# Reshaping an antibody Fv against a bacterial DUF4162 domain-containing protein

The target, a bacterial DUF4162 domain-containing protein or a domain of it: MEEASQLCDRVAIIDKGKILMEGEPKKLVADNIGTEVVEIRLEDENQDAILEQLNEFNFTYERAGDTLYLFSNNGKELLHSIVDVKHTQLLHRPATMEDLFLKLTGRGLRE

The starting Fv: VH: QVQLKESGPGLVAPSQSLSITCTVSGFSLSSAIINWVRQPPEKGLEWLGMISSGGFTDYNSALKSRLSITKDNSKSQVFLKMNSLQTDDTARYYCAMEFLPDLVSYWGQGTLVTVSA VL: NIMMTQSPSSLAVSAGEKVTMSCKSSQSLRLLLSKKNLLAWYQQKPGQSPKLLIYWASTRASGVPDRFTGSGSGTDFTLTINSVQTEDLAVYYCHQFKTEPTFGGGTKLEIK

Predicted structure:
């Protein structure tokens, strides 16, 4: 069971009856995965080549099929480093509580 | 055929707020990065902030407390709000689109905002 | 923030001459692994909006004539115009986007 991001001051992340984490949604996200997500779906290259190219930056990541999710406090820098890599999708967005839940549990909010 | 057009108030009194709308045509905002840049008369360029394809925003650190950038993808509009204007905020304000895969930059004509007592 | 210093602040040349202008950053703009320099050059003609000329210090943007050449790495960058034409009258700005974006003060090019 899980609580999504809310407008109130505090939320709790609950998984399988245990409280994993509690606090303000933006702070929980920022402290644990960062403020930004870059999603890249590669045309024909493997994800390991991209990760090696980005090794000088401070980020974490998750894989989901052909999509690589990059978590960082400086997603623009990551974008500019890989813009010439062939891809079918490139998205830069704010990190959310759903991303944090996925990172903590390995599964999405709709379990 | 990509075009950007800024629409703003022209003249603003000191201490008031500025609102500028950038209207984008010929391209989807959901795939674009929009930057705001200003240029005082006879001076250089100053980056104000950006909104990413997925809605991430970042701001010039010296101006961050006075700036807000939002967008409405369905209307193809990006909004710049700047509070507490002073005379040194007089400038031409541009919106500019980056489309990273093609290394292309599209700029509006800019809108002049004069801050005068 | 990374400061960008351009020189000269202005210059005048005859059509057909070669022009070189300098841009220096207070910190390196070069990425360690990819080796890309996060530096762009913009052209602003009188009464017009800025136009992207060069990306990654040396890559010409689409539609930019090959007389425009960007070079340099790290903290020192150069824009060269081989055989300047009358339509090249403009102010040229360098722009870094490795950190919070900043622009140089510009180099004004006039044609005699």
């Amino acid at each position: 069971m899980e609580e999504a991001s809310q407008l109130c001051d505090r939320v709790a992340i609950i998984d399988k009856g245990k409280i994993l984490m509690e606090g303000e949604p933006k702070k929980l996200v920022a402290d644990n995965i960062g403020t930004e997500v870059v999603e890249i779906r590669l045309e024909d290259e493997n994800q390991d080549a991209i990760l090696e190219q980005l090794n000088e930056f401070n980020f974490t990541y998750e894989r989901a099929g052909d999509t690589l999710y990059l978590f960082s406090n400086n997603g623009k820098e990551l974008l500019h480093s890989i813009v010439d890599v062939k891809h079918t999708q490139l998205l830069h967005r704010p990190a959310t509580m759903e991303d944090l839940f996925l990172k903590l549990t390995g599964r999405g909010l709709r379990e | 055929q990509v075009q950007l057009k800024e629409s703003g108030p022209g003249l603003v009194a000191p201490s008031q707020s500025l609102s500028i709308t950038c209207t984008v045509s010929g391209f989807s905002l959901s795939s674009a990065i929009i930057n705001w840049v200003r240029q005082p008369p006879e001076k250089g360029l100053e980056w104000l902030g950006m909104i990413s394809s997925g809605g991430f925003t970042d701001y010039n650190s010296a101006l961050k407390s006075r700036l807000s950038i939002t967008k409405d993808n369905s209307k193809s509009q990006v909004f710049l709000k700047m509070n507490s204007l002073q005379t040194d905020d007089t400038a031409r304000y541009y919106c500019a689109m980056e489309f990273l895969p093609d290394l292309v930059s599209y700029w509006g004509q800019g809108t002049l905002v004069t801050v005068s007592a | 923030n990374i400061m960008m210093t351009q020189s000269p602040s202005s210059l005048a040349v005859s059509a057909g001459e070669k022009v070189t202008m300098s841009c220096k950053s207070s910190q390196s703009l070069r990425l360690l692994l990819s080796k890309k320099n996060l530096l762009a050059w913009y052209q602003q003609k009188p009464g017009q909006s800025p136009k992207l000329l060069i990306y990654w210090a040396s890559t010409r943007a689409s539609g930019v004539p090959d007389r425009f050449t960007g070079s340099g790495s790290g903290t020192d960058f150069t824009l060269t115009i081989n055989s300047v034409q009358t339509e090249d009258l403009a102010v040229y700005y360098c722009h870094q986007f490795k950190t919070e974006p900043t622009f140089g003060g510009g180099t004004k090019l006039e044609i005699k």

The site combines helices bearing Q53 and K76 to S81, strands bearing E36 and L91 to P94, and loops bearing E56, F57, V83 and D84. Initially the heavy chain's CDR-H2 lies along the strands, CDR-H3 meets L79 and V83, and the light chain covers E56, H80 and D84.

Numbering runs sequentially along each chain. Antibody residues are marked heavy or light, and unmarked residues are the target's. All structures and binding effects here are computed, not measured.

## Round 1: light L to A at position 33

Light L33, in CDR-L1, packs against N55 and E56, and its backbone hydrogen-bonds to E56. With alanine, predicted affinity is higher, and this becomes the best design so far. The backbone bond survives while packing shifts to Q53, suggesting that this polar edge has little use for a bulky hydrophobe.

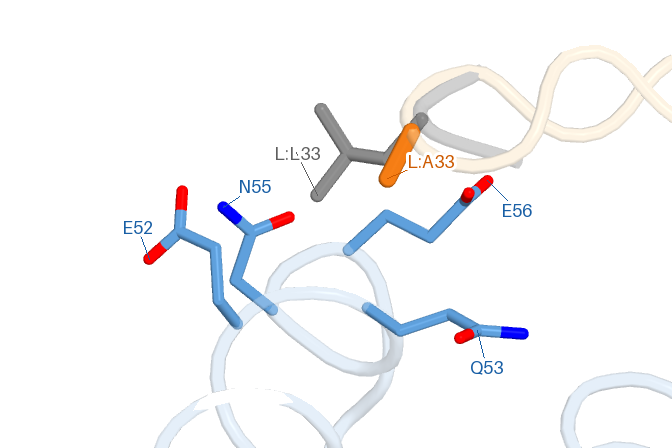
Light L to A at position 33 near Q53, N55 and E56, with the old side chain gray, the new one orange and target residues blue. Only one of the repeated predictions is pictured each time, with dashes for its possible hydrogen bonds; the text follows the consensus of the predictions, so the two can differ.

## Round 2: heavy L to T at position 100

Heavy L100, in CDR-H3, now only grazes V83. Threonine leaves predicted affinity about the same and is not kept. It makes no steady contact, so the leucine was probably contributing little.

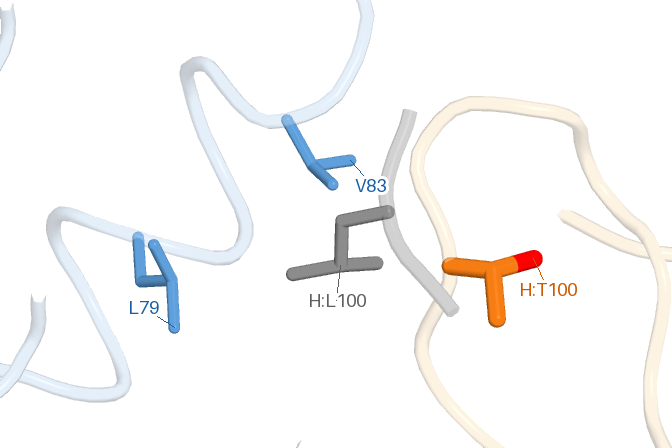
Heavy L to T at position 100, near L79 and V83.

## Round 3: heavy S to Y at position 52 and L to F at 100; light L to V at 31 and P to A at 101

Heavy S52 packs against H92 and hydrogen-bonds to its backbone, while light L31 rests on E56, F57 and S81. Heavy L100 brushes V83, and light P101 brushes K76. Together the swaps are predicted to impair binding severely, and no reliable pose emerges. Tyrosine may be too large beside the strand, though nothing isolates it.

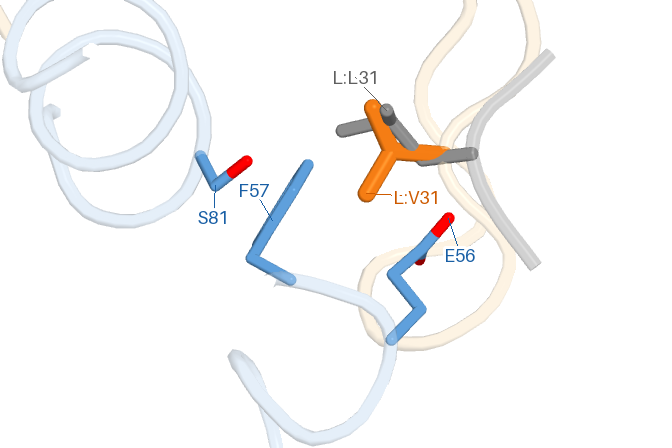
Light L to V at position 31, overlaid on the earlier pose near E56, F57 and S81.

## Round 4: light L to K at position 38

Light L38, in CDR-L1, makes only glancing contact with H80. The lysine variant is expected to be a much weaker binder and cannot be placed confidently. So faint a contact hardly explains this; perhaps leucine supports the surrounding loops, or a charge is poorly accommodated here.

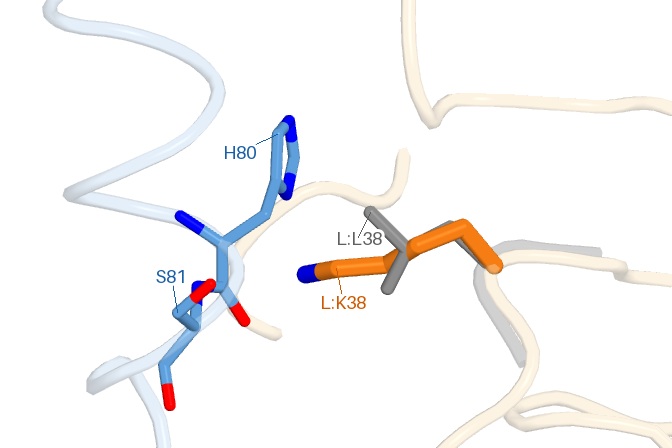
Light L to K at position 38, overlaid on the earlier pose near H80 and S81.

## Round 5: heavy L to V at position 100

Heavy L100 still just reaches V83. Predicted binding is essentially unchanged with valine, so leucine stays. Valine does pack against V83, but as with threonine, a smaller side chain seems to matter little.

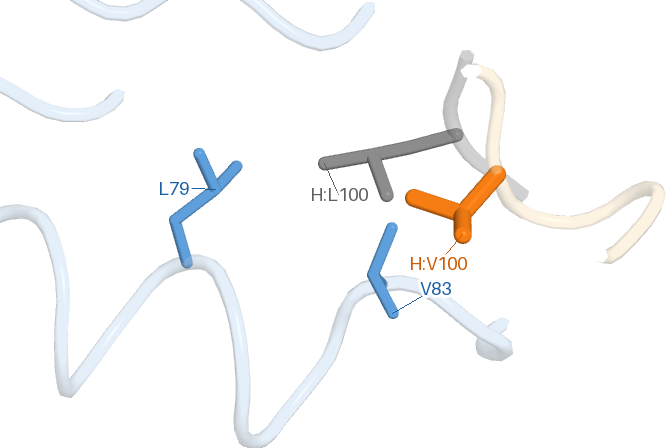
Heavy L to V at position 100, near L79 and V83.

## Round 6: heavy S to T at position 52 and L to Y at 103; light S to N at 34 and F to Y at 97

Heavy S52 bonds to the H92 backbone, and heavy L103 leans on V83. Light S34 skims Q53, and light F97 packs against H80. The combination is predicted to improve binding, and all four swaps carry forward.

Heavy T52 preserves the H92 bond, and light Y97 stays on H80. Heavy Y103 now packs against H80 and hydrogen-bonds to it, while light N34 bonds to the backbone of H80 and S81. Light L31 moves from F57 toward E77 and H80, and heavy P101 gains V83, although heavy S53 and light L32 lose their bonds to H92 and E56. The added polar contacts around H80 plausibly outweigh those losses, but no swap can be credited alone.

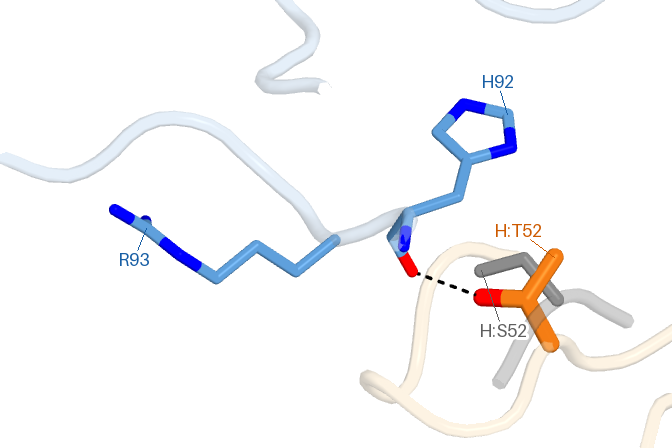
Heavy S to T at position 52, beside H92 and R93.

## Round 7: heavy G to F at position 54 and G to M at 55; light N to Y at 34

Heavy G54 shares a backbone hydrogen bond with H92, heavy G55 lightly touches H92 and P94, and light N34 bonds to H80 and S81. Predicted affinity is far lower, with no dependable pose. Bulk could disturb the glycine-rich CDR-H2 turn, the asparagine's site, or both.

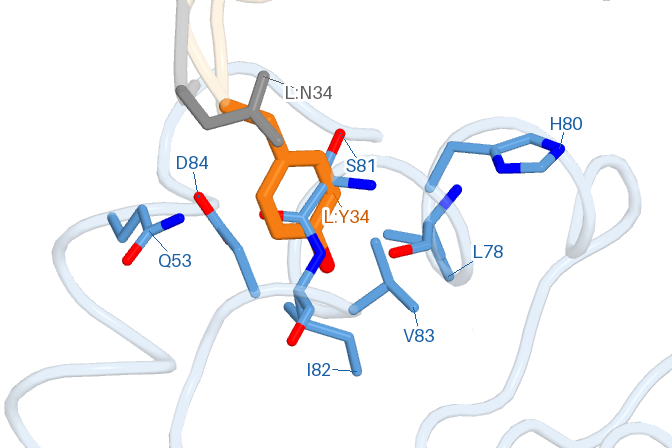
Light N to Y at position 34, overlaid on the earlier pose near H80, S81 and D84.

## Round 8: heavy S to V at position 53, G to M at 54 and L to I at 100

Heavy S53 skirts L91 and H92, heavy G54 pairs with the H92 backbone, and heavy L100 now packs against L79 and V83. This variant is expected to be a far weaker binder, and its placement is uncertain. Since position 100 tolerated other branched residues earlier, crowding in CDR-H2 seems the likelier cause.

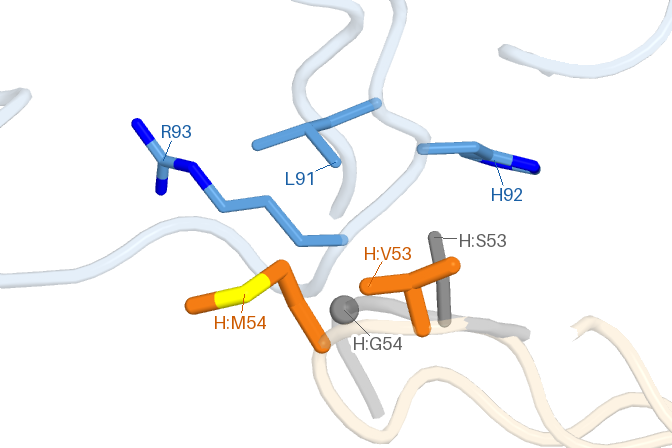
Heavy S to V at position 53 and G to M at 54, near L91, H92 and R93.

## Round 9: heavy T to L at position 52; light Y to V at 97 and E to R at 100

Heavy T52 bonds to H92, light Y97 lies against H80, and light E100 is marginally in touch with K76. The swaps are predicted to impair binding greatly, leaving no credible pose. Each is suspect: leucine lacks the hydroxyl, valine lacks the ring, and arginine brings positive charge toward a lysine.

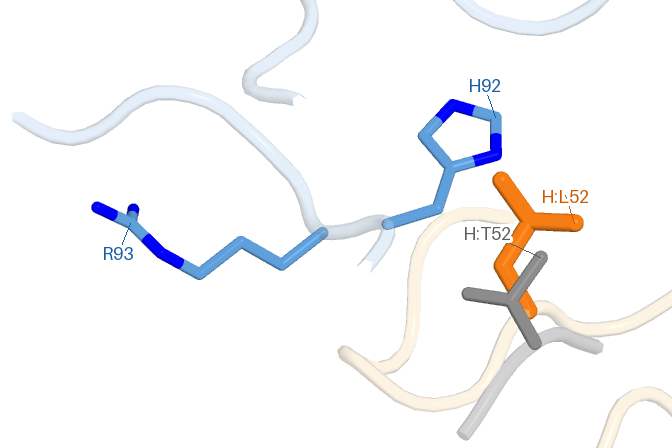
Heavy T to L at position 52, overlaid on the earlier pose beside H92 and R93.

## Round 10: light N to L at position 34

Light N34 packs against S81 and bonds to the backbone there and at H80. With this swap alone, predicted affinity is much lower and the pose becomes unreliable. Leucine is similar in size but its side chain cannot hydrogen-bond, which argues that the amide matters.

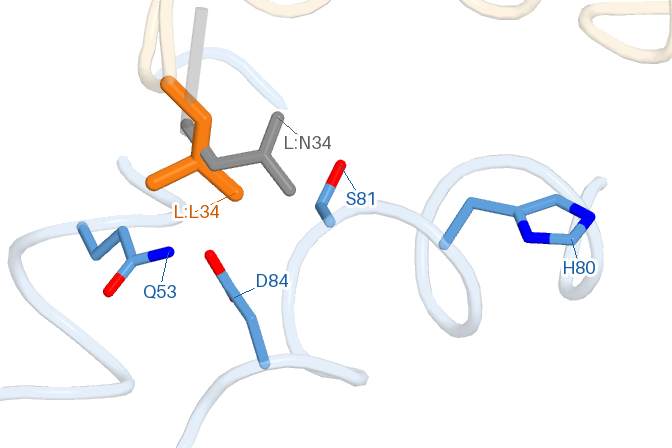
Light N to L at position 34, overlaid on the earlier pose near H80 and S81.

## Round 11: heavy G to W at position 55; light A to N at 33 and N to R at 34

Heavy G55 brushes H92 and P94, light A33 now sits against F57, and light N34 holds the H80 and S81 backbone. The result is expected to be a weaker binder and is dropped.

Heavy W55 adds no firm contact. Light N33 bonds to E56, light R34 turns to the Q53 backbone, and light K36 forms a salt bridge with D84. These gains apparently fail to offset losing the bonds around H80, including that of heavy Y103.

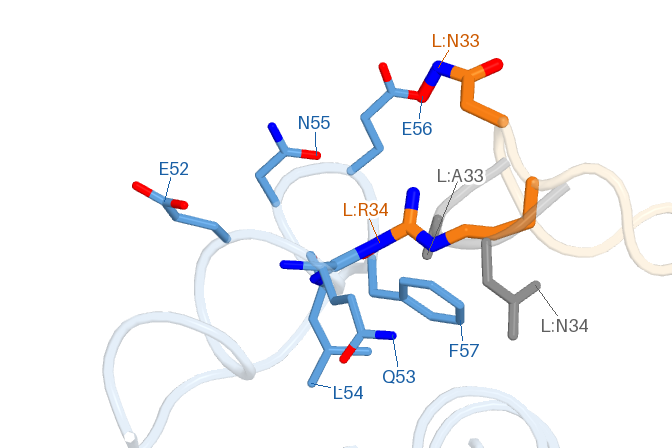
Light A to N at position 33 and N to R at 34 near Q53, E56 and F57, with the old binder overlaid on the new pose.

## Round 12: heavy T to P at position 52 and P to F at 101; light L to I at 31 and A to G at 33

Heavy T52 bonds to H92, and heavy P101 nestles against V83 and H87. Light L31 spans E77, H80 and S81, and light A33 meets F57. Predicted affinity is far lower, without a trustworthy pose. Adding one proline and removing another could reshape both heavy loops, though the causes cannot be separated.

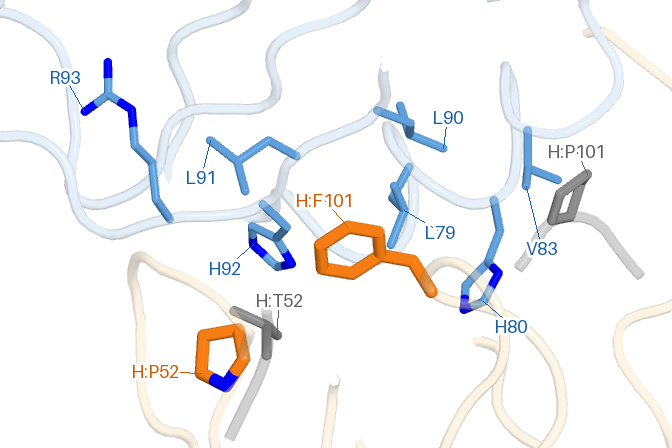
Heavy T to P at position 52 and P to F at 101, overlaid on the earlier pose near L79, V83 and H92.

## Round 13: heavy P to Y at position 101 and Y to T at 103; light L to S at 38

Heavy P101 contacts V83 and H87. Heavy Y103 bonds to H80, against which light L38 also packs. These swaps are predicted to impair binding sharply, and no convincing pose is found. The shorter side chains probably leave H80 uncovered, while tyrosine may crowd V83.

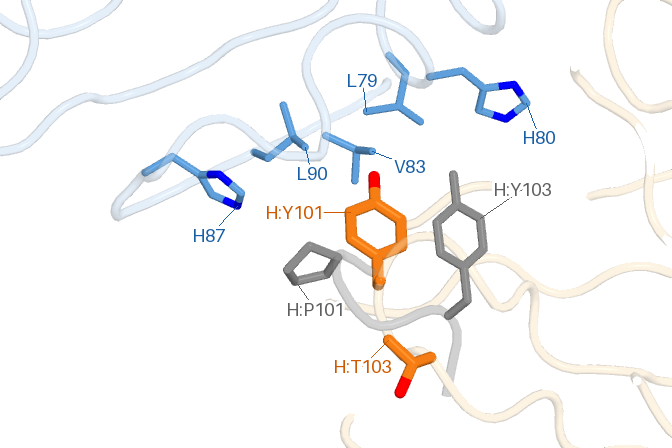
Heavy P to Y at position 101 and Y to T at 103, near H80, V83 and H87.

## Round 14: heavy S to G at position 53 and G to D at 55; light L to K at 32

All three old residues are peripheral: heavy S53 by L91 and H92, heavy G55 by H92 and P94, and light L32 by E56. The variant is expected to be a stronger binder and becomes the best design so far.

Light K32 packs against E56, a plausible charge match, although no salt bridge appears. Heavy G53 and D55 remain marginal, and heavy G54 loses its H92 bond. Glycine and aspartate may suit the turn, but the contacts do not clearly explain the gain.

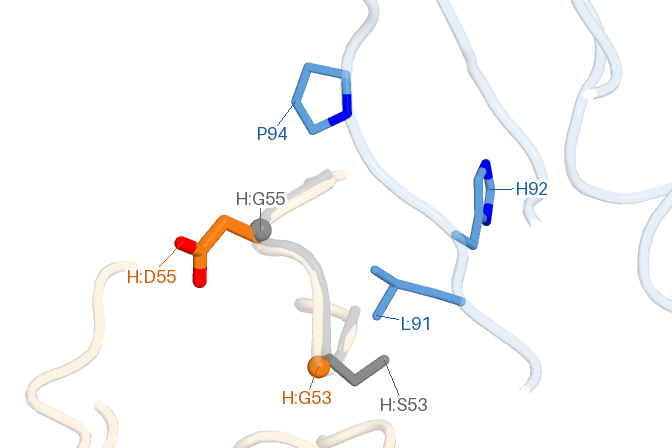
Heavy S to G at position 53 and G to D at 55, near L91, H92 and P94.

## Round 15: heavy S to W at position 30, G to D at 54 and F to L at 56; light L to Y at 38

Heavy S30 grazes L91, and heavy G54 skims the strand from L91 to P94. Heavy F56 covers E36, H92, R93 and P94, and light L38 touches H80. Predicted affinity is much lower, with no well-defined pose. Losing the broad phenyl ring is one candidate, but positions 54 and 38 have also changed in earlier steep declines.

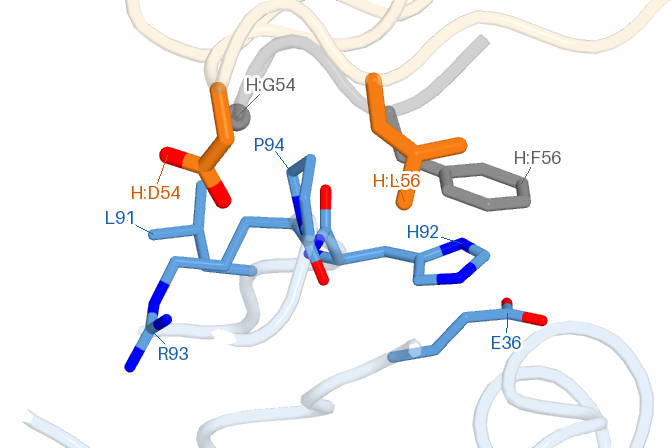
Heavy G to D at position 54 and F to L at 56, overlaid on the earlier pose near E36, H92, R93 and P94.

## Round 16: heavy T to S at position 52 and Y to F at 103; light Y to F at 97 and T to G at 99

Heavy T52 bonds to H92, heavy Y103 and light Y97 engage H80, and light T99 just reaches K76. The set is predicted to impair binding and is not adopted.

Heavy S52 keeps the H92 bond, heavy G54 regains its own, and light F97 retains H80, adding a backbone bond. However, heavy F103 and light G99 have no steady contact, and light W56 leaves D84. The missing hydroxyl at heavy 103 is a reasonable, unproven explanation.

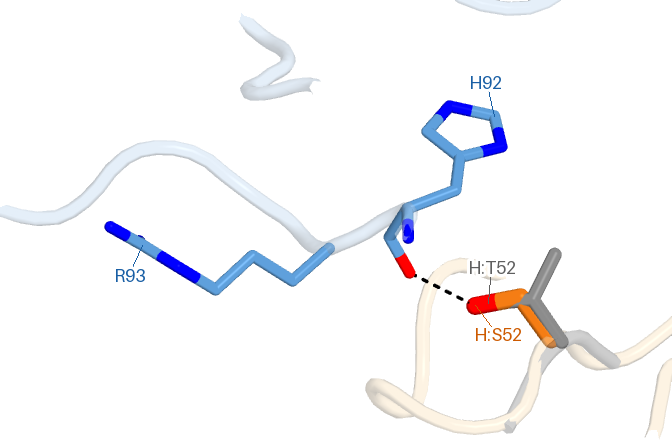
Heavy T to S at position 52, beside H92 and R93.

## What this target wants

The best design overall comes from round 14 and also carries the swaps of rounds 1 and 6: VH: QVQLKESGPGLVAPSQSLSITCTVSGFSLSSAIINWVRQPPEKGLEWLGMITGGDFTDYNSALKSRLSITKDNSKSQVFLKMNSLQTDDTARYYCAMEFLPDYVSYWGQGTLVTVSA VL: NIMMTQSPSSLAVSAGEKVTMSCKSSQSLRLKANKKNLLAWYQQKPGQSPKLLIYWASTRASGVPDRFTGSGSGTDFTLTINSVQTEDLAVYYCHQYKTEPTFGGGTKLEIK

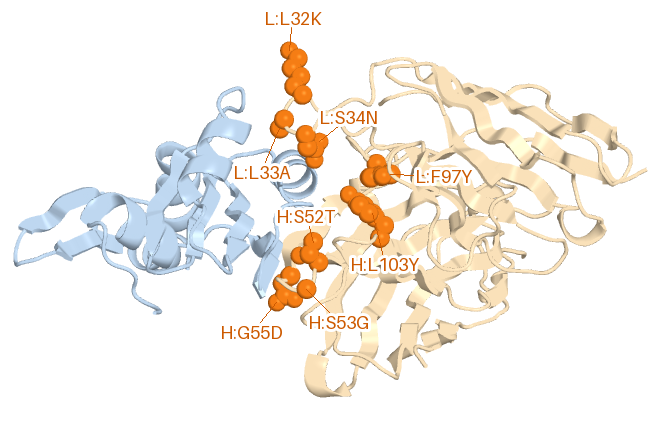
The final complex, target pale blue and antibody pale orange, with side chains that differ from the start as orange spheres.

Its modelled interface is confident, and its predicted affinity is far higher than at the start.

The predictions favor enclosing H80 with tyrosines at heavy 103 and light 97 and leucines at light 31 and 38, while the amide of light N34 bonds to the H80 and S81 backbone. Light N34 and L38 have the firmest support, since single swaps test them.

Along the strand, the favored arrangement is a small hydroxyl residue at heavy 52 for the H92 backbone, glycine at heavy 54 and an aromatic ring at heavy 56, though this rests on grouped swaps. Heavy D58 adds a salt bridge to K76, and heavy P101 fits against V83 and H87. Near E56, alanine suits light 33 and lysine is accommodated at light 32. Heavy 100 appears tolerant of smaller branched residues.

The predictions argue against bulk at heavy 52 or 54, charge at light 38, a hydrophobe at light 34, and trading the bonds around H80 for contacts at the rim.